The binder, a nanobody, covers a largely helical surface of a DUF7660 domain-containing protein from Streptomycetaceae, where aromatic and small nonpolar side chains lie beside loops bearing charged residues. All structures and effects on binding described here are computational estimates that have not been tested experimentally.

Target sequence: MEERRTSEGGARYFQSISPTPDDEVRSRDELVSFVEGLREDYLRRGHEWENQTLDSFLEALAAWVHASPGWYQNFGKEPPESGDWTFLARALQAATVYE

Starting nanobody: QVQLQESGGGLVQAGGSLRLSCAASGNIRRIVAMGWYRQAPGKERELVAGIAVGVGTGYADSVKGRFTISRDNAKNTVYLQMNSLKPEDTAVYYCAVSQTLRGDDELEFDYWGQGTQVTVSS

Predicted complex (target, then binder):
Amino acid sequence: MEERRTSEGGARYFQSISPTPDDEVRSRDELVSFVEGLREDYLRRGHEWENQTLDSFLEALAAWVHASPGWYQNFGKEPPESGDWTFLARALQAATVYE
Amino acid sequence: QVQLQESGGGLVQAGGSLRLSCAASGNIRRIVAMGWYRQAPGKERELVAGIAVGVGTGYADSVKGRFTISRDNAKNTVYLQMNSLKPEDTAVYYCAVSQTLRGDDELEFDYWGQGTQVTVSS
Repeated sequence: MEERRTSEGGARYFQSISPTPDDEVRSRDELVSFVEGLREDYLRRGHEWENQTLDSFLEALAAWVHASPGWYQNFGKEPPESGDWTFLARALQAATVYE
Repeated sequence: QVQLQESGGGLVQAGGSLRLSCAASGNIRRIVAMGWYRQAPGKERELVAGIAVGVGTGYADSVKGRFTISRDNAKNTVYLQMNSLKPEDTAVYYCAVSQTLRGDDELEFDYWGQGTQVTVSS
């Protein structure tokens, strides 16, 4: 079994809050930029993702989209009635860490 | 181990404002959820405001329009700006963070601060 333990930099330190969960993605071009950033995050910090394989990522994405109305409501928000660029970006981001 | 230090609580008159701060330090890799909770005497702890991957920023209905959560990634600090304070806002306020996002519709936080008292007099 491969054990993935990673440490960026060595000494203990506080990581910035990331990914940036509150940014809106309001257009096709912004979604492209978001996905490119997510890829870069995977290449740089993918060892910190809970879902590091395509299989686990797709499973988490489906599970998150299914559960997301409850998460929105618990945060006092209305889930989108239809998909939009922000919803997709947030779902992709959640899939990196949703268990 | 992550340590959270809240500050900014105190006594304030109704209608007044306070700004709470929560500075995070220690051995962490990534924070994916942050929140402010409060607990008044004899009541259950409740989420007041939160930021989480997948959802963004959210607020309890009782504080919408009056409270604003924000963060400063350079300082690893989250804030709660509390305006138009009411006596029913009196409580101990706790900062919490998590490095994982789990559960169906319930935030589970890994680390909690010690709390800061907010008292709103009429």

Residues are numbered sequentially along each chain, without an antibody numbering scheme. All changes are in the binder, and each mutant is built on and compared with the reference, the best design up to that point.

## Mutant 1

G56→R is predicted to be strongly unfavorable for binding. In CDR2, G56 only grazes target D22, F75, K77 and R90, and with arginine there the binder finds no reliable pose. A long, positive side chain may fit poorly beside the target's K77 and R90.

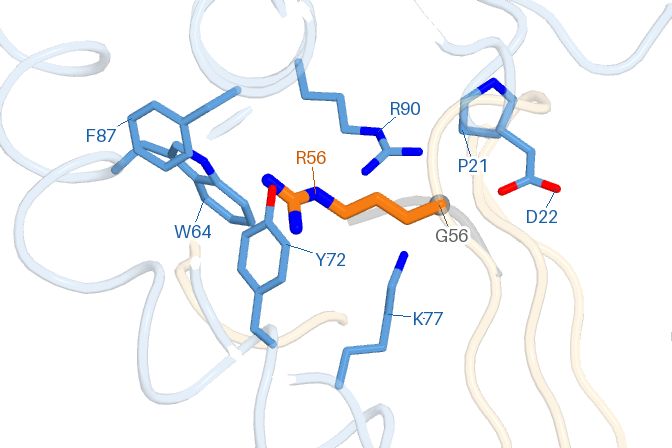
G56→R laid onto the reference pose near target D22, Y72, K77 and R90, with the old residue gray, the new one orange and target residues blue. Each close-up shows one of several predicted models, with close polar atoms joined by dashes; the discussion ignores those that don't recur across predictions.

## Mutant 2

For R102→H, the takeaway is that predicted binding holds steady. This CDR3 arginine brushes target W71, Y98 and E99, and histidine brushes only W71. Such peripheral contacts appear to contribute little, and R102 stays.

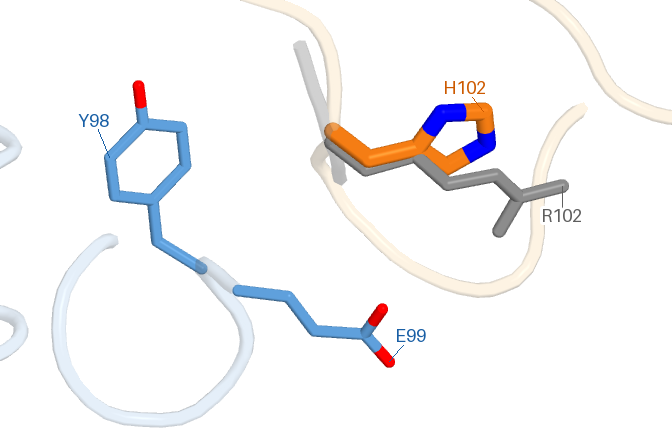
R102→H with target Y98 and E99.

## Mutant 3

Introducing L101→R + G103→S + D105→N into CDR3 lowers the predicted affinity. L101 packs against target W64, W71, A94, V97 and Y98 and forms a backbone hydrogen bond with E99, whereas arginine merely skims Y98 and E99. Position 103 loses its hydrogen bond to target Y98, position 105 loses its bond to N74, and the pose shifts. Placing a charge in a nonpolar site is a plausible cause, but the three effects cannot be separated.

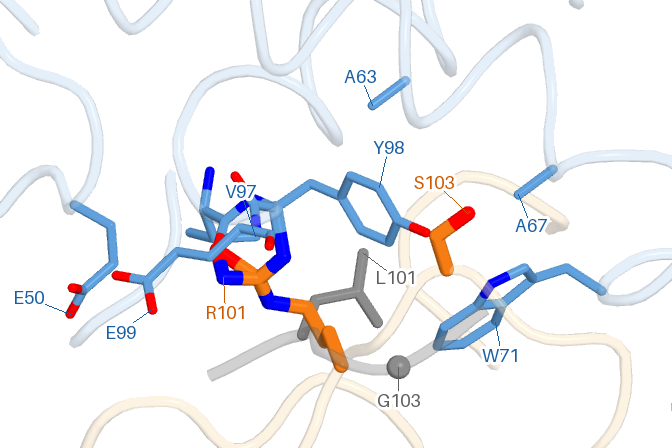
L101→R and G103→S with target A67, W71, V97, Y98 and E99.

## Mutant 4

The predicted outlook for I28→H + G56→E + T100→R is strongly negative. In the reference, I28 in CDR1 makes no persistent contact, G56 touches the target lightly, and T100 in CDR3 grazes target E50 and E99. The mutant has no dependable pose. Position 56 is a suspect, given mutant 1, although it is not isolated here.

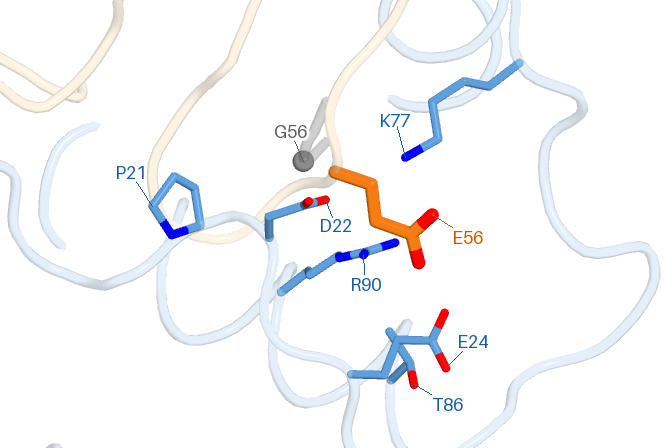
G56→E laid onto the reference pose near target D22, E24, K77 and R90.

## Mutant 5

T100→R alone is expected to improve binding. Threonine only approaches the acidic target residues E50 and E99, while the longer, positive arginine forms a salt bridge with E99. This probably outweighs the loss of a backbone hydrogen bond from binder R29 to target R45. It also suggests that the other changes caused the setback in mutant 4. T100→R enters the reference.

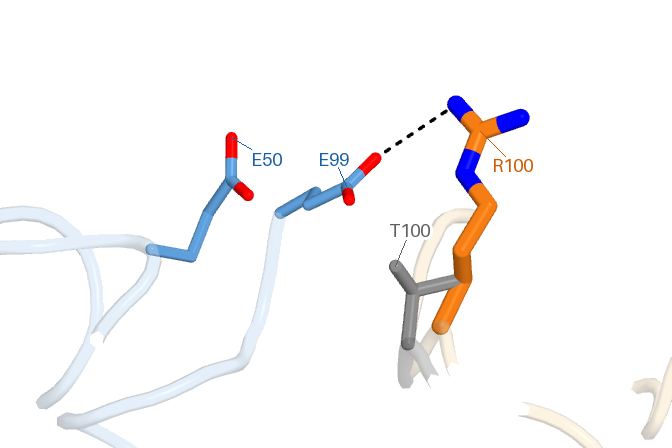
T100→R with target E50 and E99.

## Mutant 6

The computed affinity of L107→I comes out about even with the reference. Both isomers pack against target W71 and F75, so this CDR3 position seems to accept either nonpolar shape. The change is not retained.

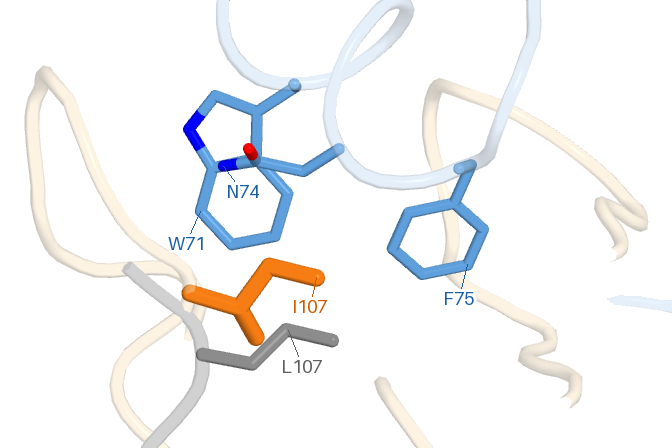
L107→I with target W71, N74 and F75.

## Mutant 7

V53→I is predicted to be neutral for binding. In CDR2, valine lies against target I17, P19, Q93 and A94. Isoleucine trades I17 for V97, apparently fitting its extra carbon without a net gain. Valine stays.

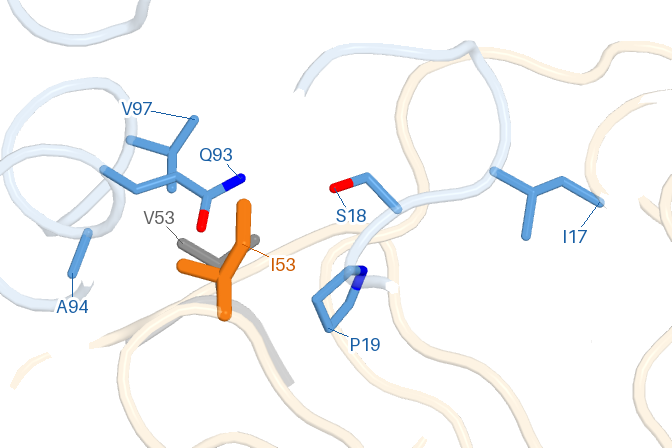
V53→I with target I17, P19, Q93, A94 and V97.

## Mutant 8

With G54→N, modelled binding deteriorates sharply. This CDR2 glycine sits in light contact with target W64, Y72, R90, Q93 and A94, and the asparagine mutant cannot be placed with confidence. The site may lack room for a side chain, or the loop may need a backbone conformation that favors glycine.

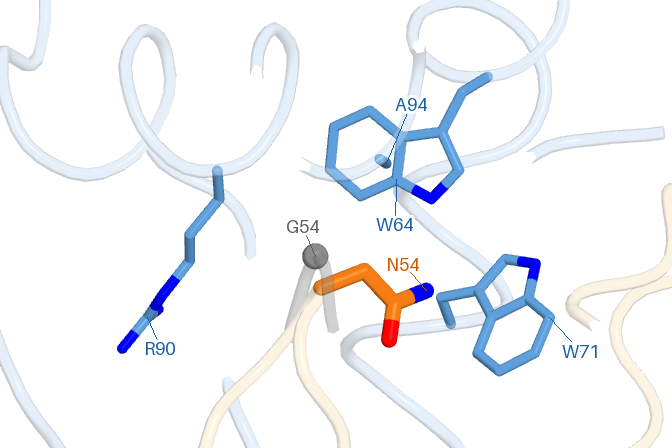
G54→N with target W64, W71, R90 and A94.

## Mutant 9

Introducing L101→G greatly lowers the predicted affinity. Leucine's packing against target W64, W71, A94, V97 and Y98 dwindles to faint contact, and the backbone hydrogen bond with E99 disappears. New contacts elsewhere, including binder A52 against target W71, do not compensate. This single change points to leucine as a hydrophobic anchor.

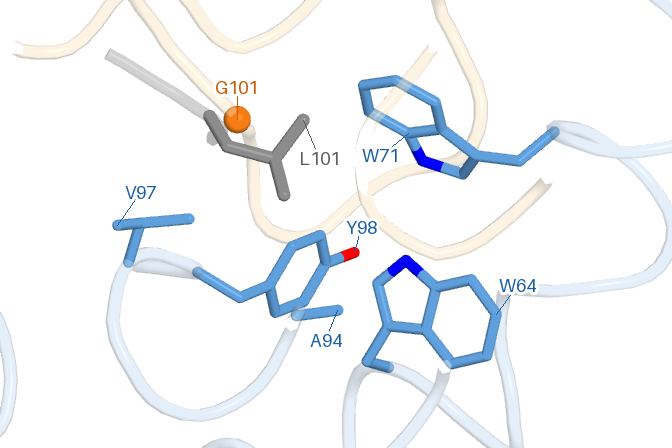
L101→G with target W64, W71, A94, V97 and Y98.

## Mutant 10

For G54→L, the computed outlook is strongly negative. Glycine's close approach to target W64 and A94 gives way to a model with no credible pose. Since a nonpolar side chain fares as poorly as asparagine, size or backbone geometry is a likelier obstacle than polarity.

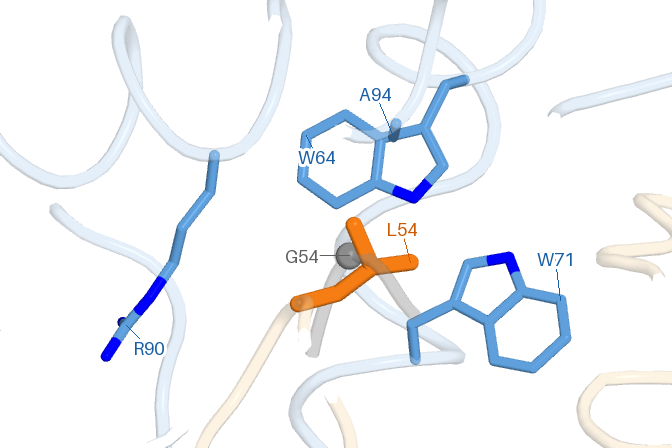
G54→L with target W64, W71, R90 and A94.

## Mutant 11

L101→D is expected to weaken binding severely, and no reliable pose emerges. Aspartate would put a negative charge among the target's aromatic rings and near its E99, where leucine supplies nonpolar packing. Burying that charge is probably costly.

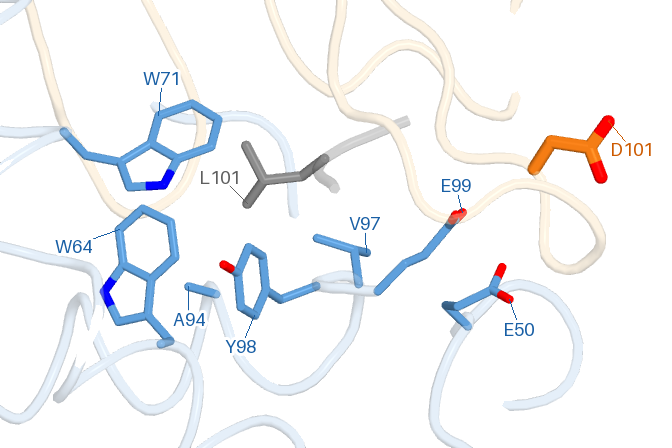
L101→D laid onto the reference pose near target W64, W71, V97, Y98 and E99.

## Mutant 12

The predicted affinity of I51→N + G56→P + L107→I comes out ahead of the reference. In CDR2, N51 keeps isoleucine's contact with target P21 but gives up P19, and P56 packs against target Y72, K77 and R90 where glycine made only glancing contact. I107 retains target W71 and F75 and adds packing and a backbone hydrogen bond with N74. Binder T57 gains a backbone hydrogen bond to target D22, while V55 loses one to K77.

Compact, uncharged proline may fill space that arginine and glutamate cannot use, and may stiffen the loop. L107→I was neutral alone, which hints at a CDR2 contribution, but no single change can be credited. All three enter the reference.

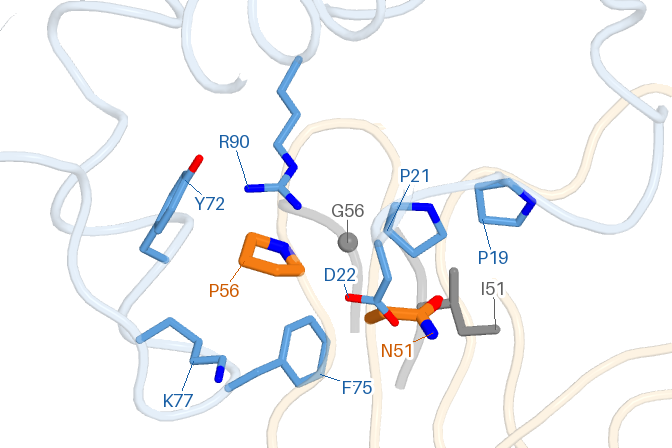
G56→P and I51→N with target P19, P21, Y72, K77 and R90.

## Mutant 13

V53→I, made on the updated reference, is predicted to be neutral. Both residues pack against target Q93, A94 and V97. Elsewhere, binder R30 loses a salt bridge to target E50 and I107 loses contact with F75, with little net effect. Valine again stays.

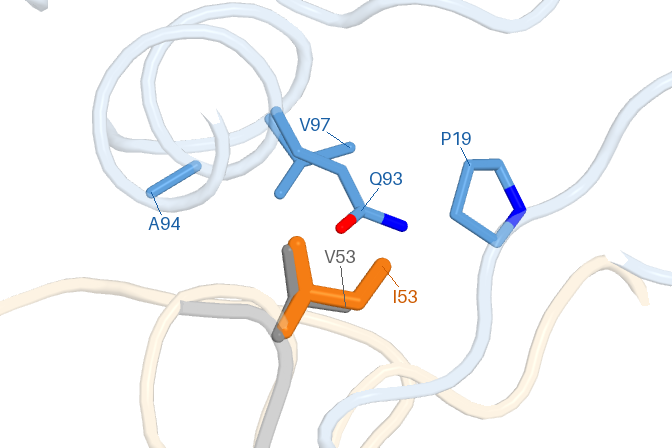
V53→I with target P19, Q93, A94 and V97.

## Mutant 14

With L101→P, predicted binding deteriorates markedly. Proline still packs against target W71 and V97, but loses Y98 and the backbone hydrogen bond with E99. Binder D104 also loses its hydrogen bond to target W71. Proline is shorter than leucine and has no backbone NH, so nonpolar character alone seems insufficient here.

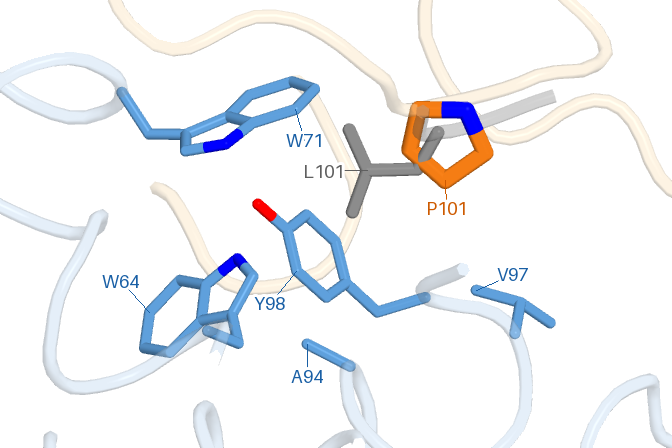
L101→P with target W64, W71, A94, V97 and Y98.

## Mutant 15

Introducing G54→D lowers the predicted affinity by a wide margin. Unlike glycine, aspartate hydrogen bonds to target W64 and packs against W64, W71 and A94. Meanwhile, binder R30 in CDR1 loses its interactions with target E48, E50 and V97 and moves toward D41 and the like-charged R45. The new local contacts may come at the price of a buried charge and a disturbed fit, consistent with a site that leaves little room for any side chain.

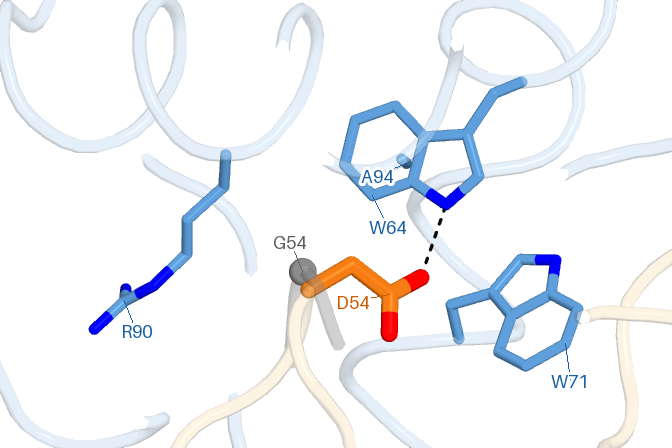
G54→D with target W64, W71, R90 and A94.

## Mutant 16

The predicted outlook for E106→R is positive. Both residues only brush target W71 and N74 from CDR3, and binder D104 loses its backbone hydrogen bond to W71, so the contacts do not explain the gain. The charge reversal may suit a target that is acidic overall. The change is retained.

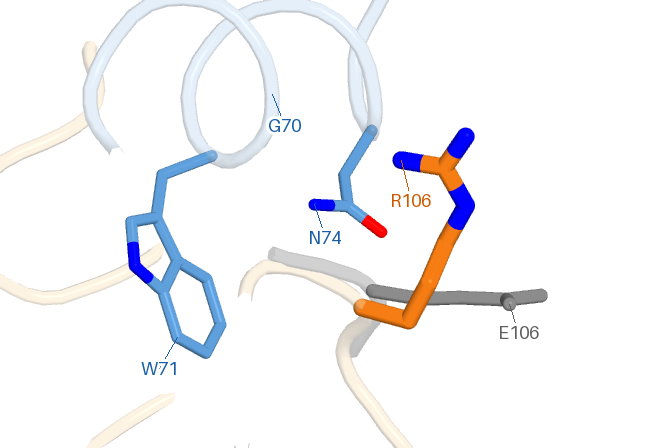
E106→R near target G70, W71 and N74, with the previous binder laid onto the new pose.

## Final design and target preferences

Mutant 16 is the best design overall, carrying I51→N + G56→P + T100→R + E106→R + L107→I. Its interface is modelled with confidence, and its predicted binding is far better than that of the starting nanobody.

Final sequence: QVQLQESGGGLVQAGGSLRLSCAASGNIRRIVAMGWYRQAPGKERELVAGNAVGVPTGYADSVKGRFTISRDNAKNTVYLQMNSLKPEDTAVYYCAVSQRLRGDDRIEFDYWGQGTQVTVSS

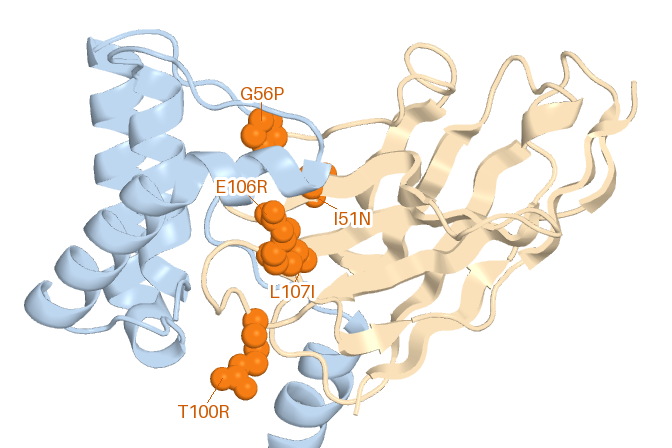
The final complex, with the target pale blue, the binder pale orange and side chains that differ from the start shown as orange spheres.

The predictions favor nonpolar packing around the target's aromatic residues. Binder position 101 is best served by leucine, which contacts target W71, V97 and Y98 while its backbone pairs with E99. Binder V55 and I107 cover target W71 and F75, and V53 rests on Q93, A94 and V97. Valine and isoleucine perform alike at 53, as do leucine and isoleucine at 107. CDR2 favors glycine at 54 and accommodates proline at 56, adopted together with N51 and I107.

Around this core, the models favor positive side chains: binder R100 pairs with target E99, R29 and R30 pair with E50, and arginine outperforms glutamate at 106 without a clear partner. Backbone hydrogen bonds from CDR3 to target N74 and Y98 complete the fit. The predictions argue against adding a side chain at 54, placing long charged residues at 56, or replacing L101 with glycine, proline or a charged residue.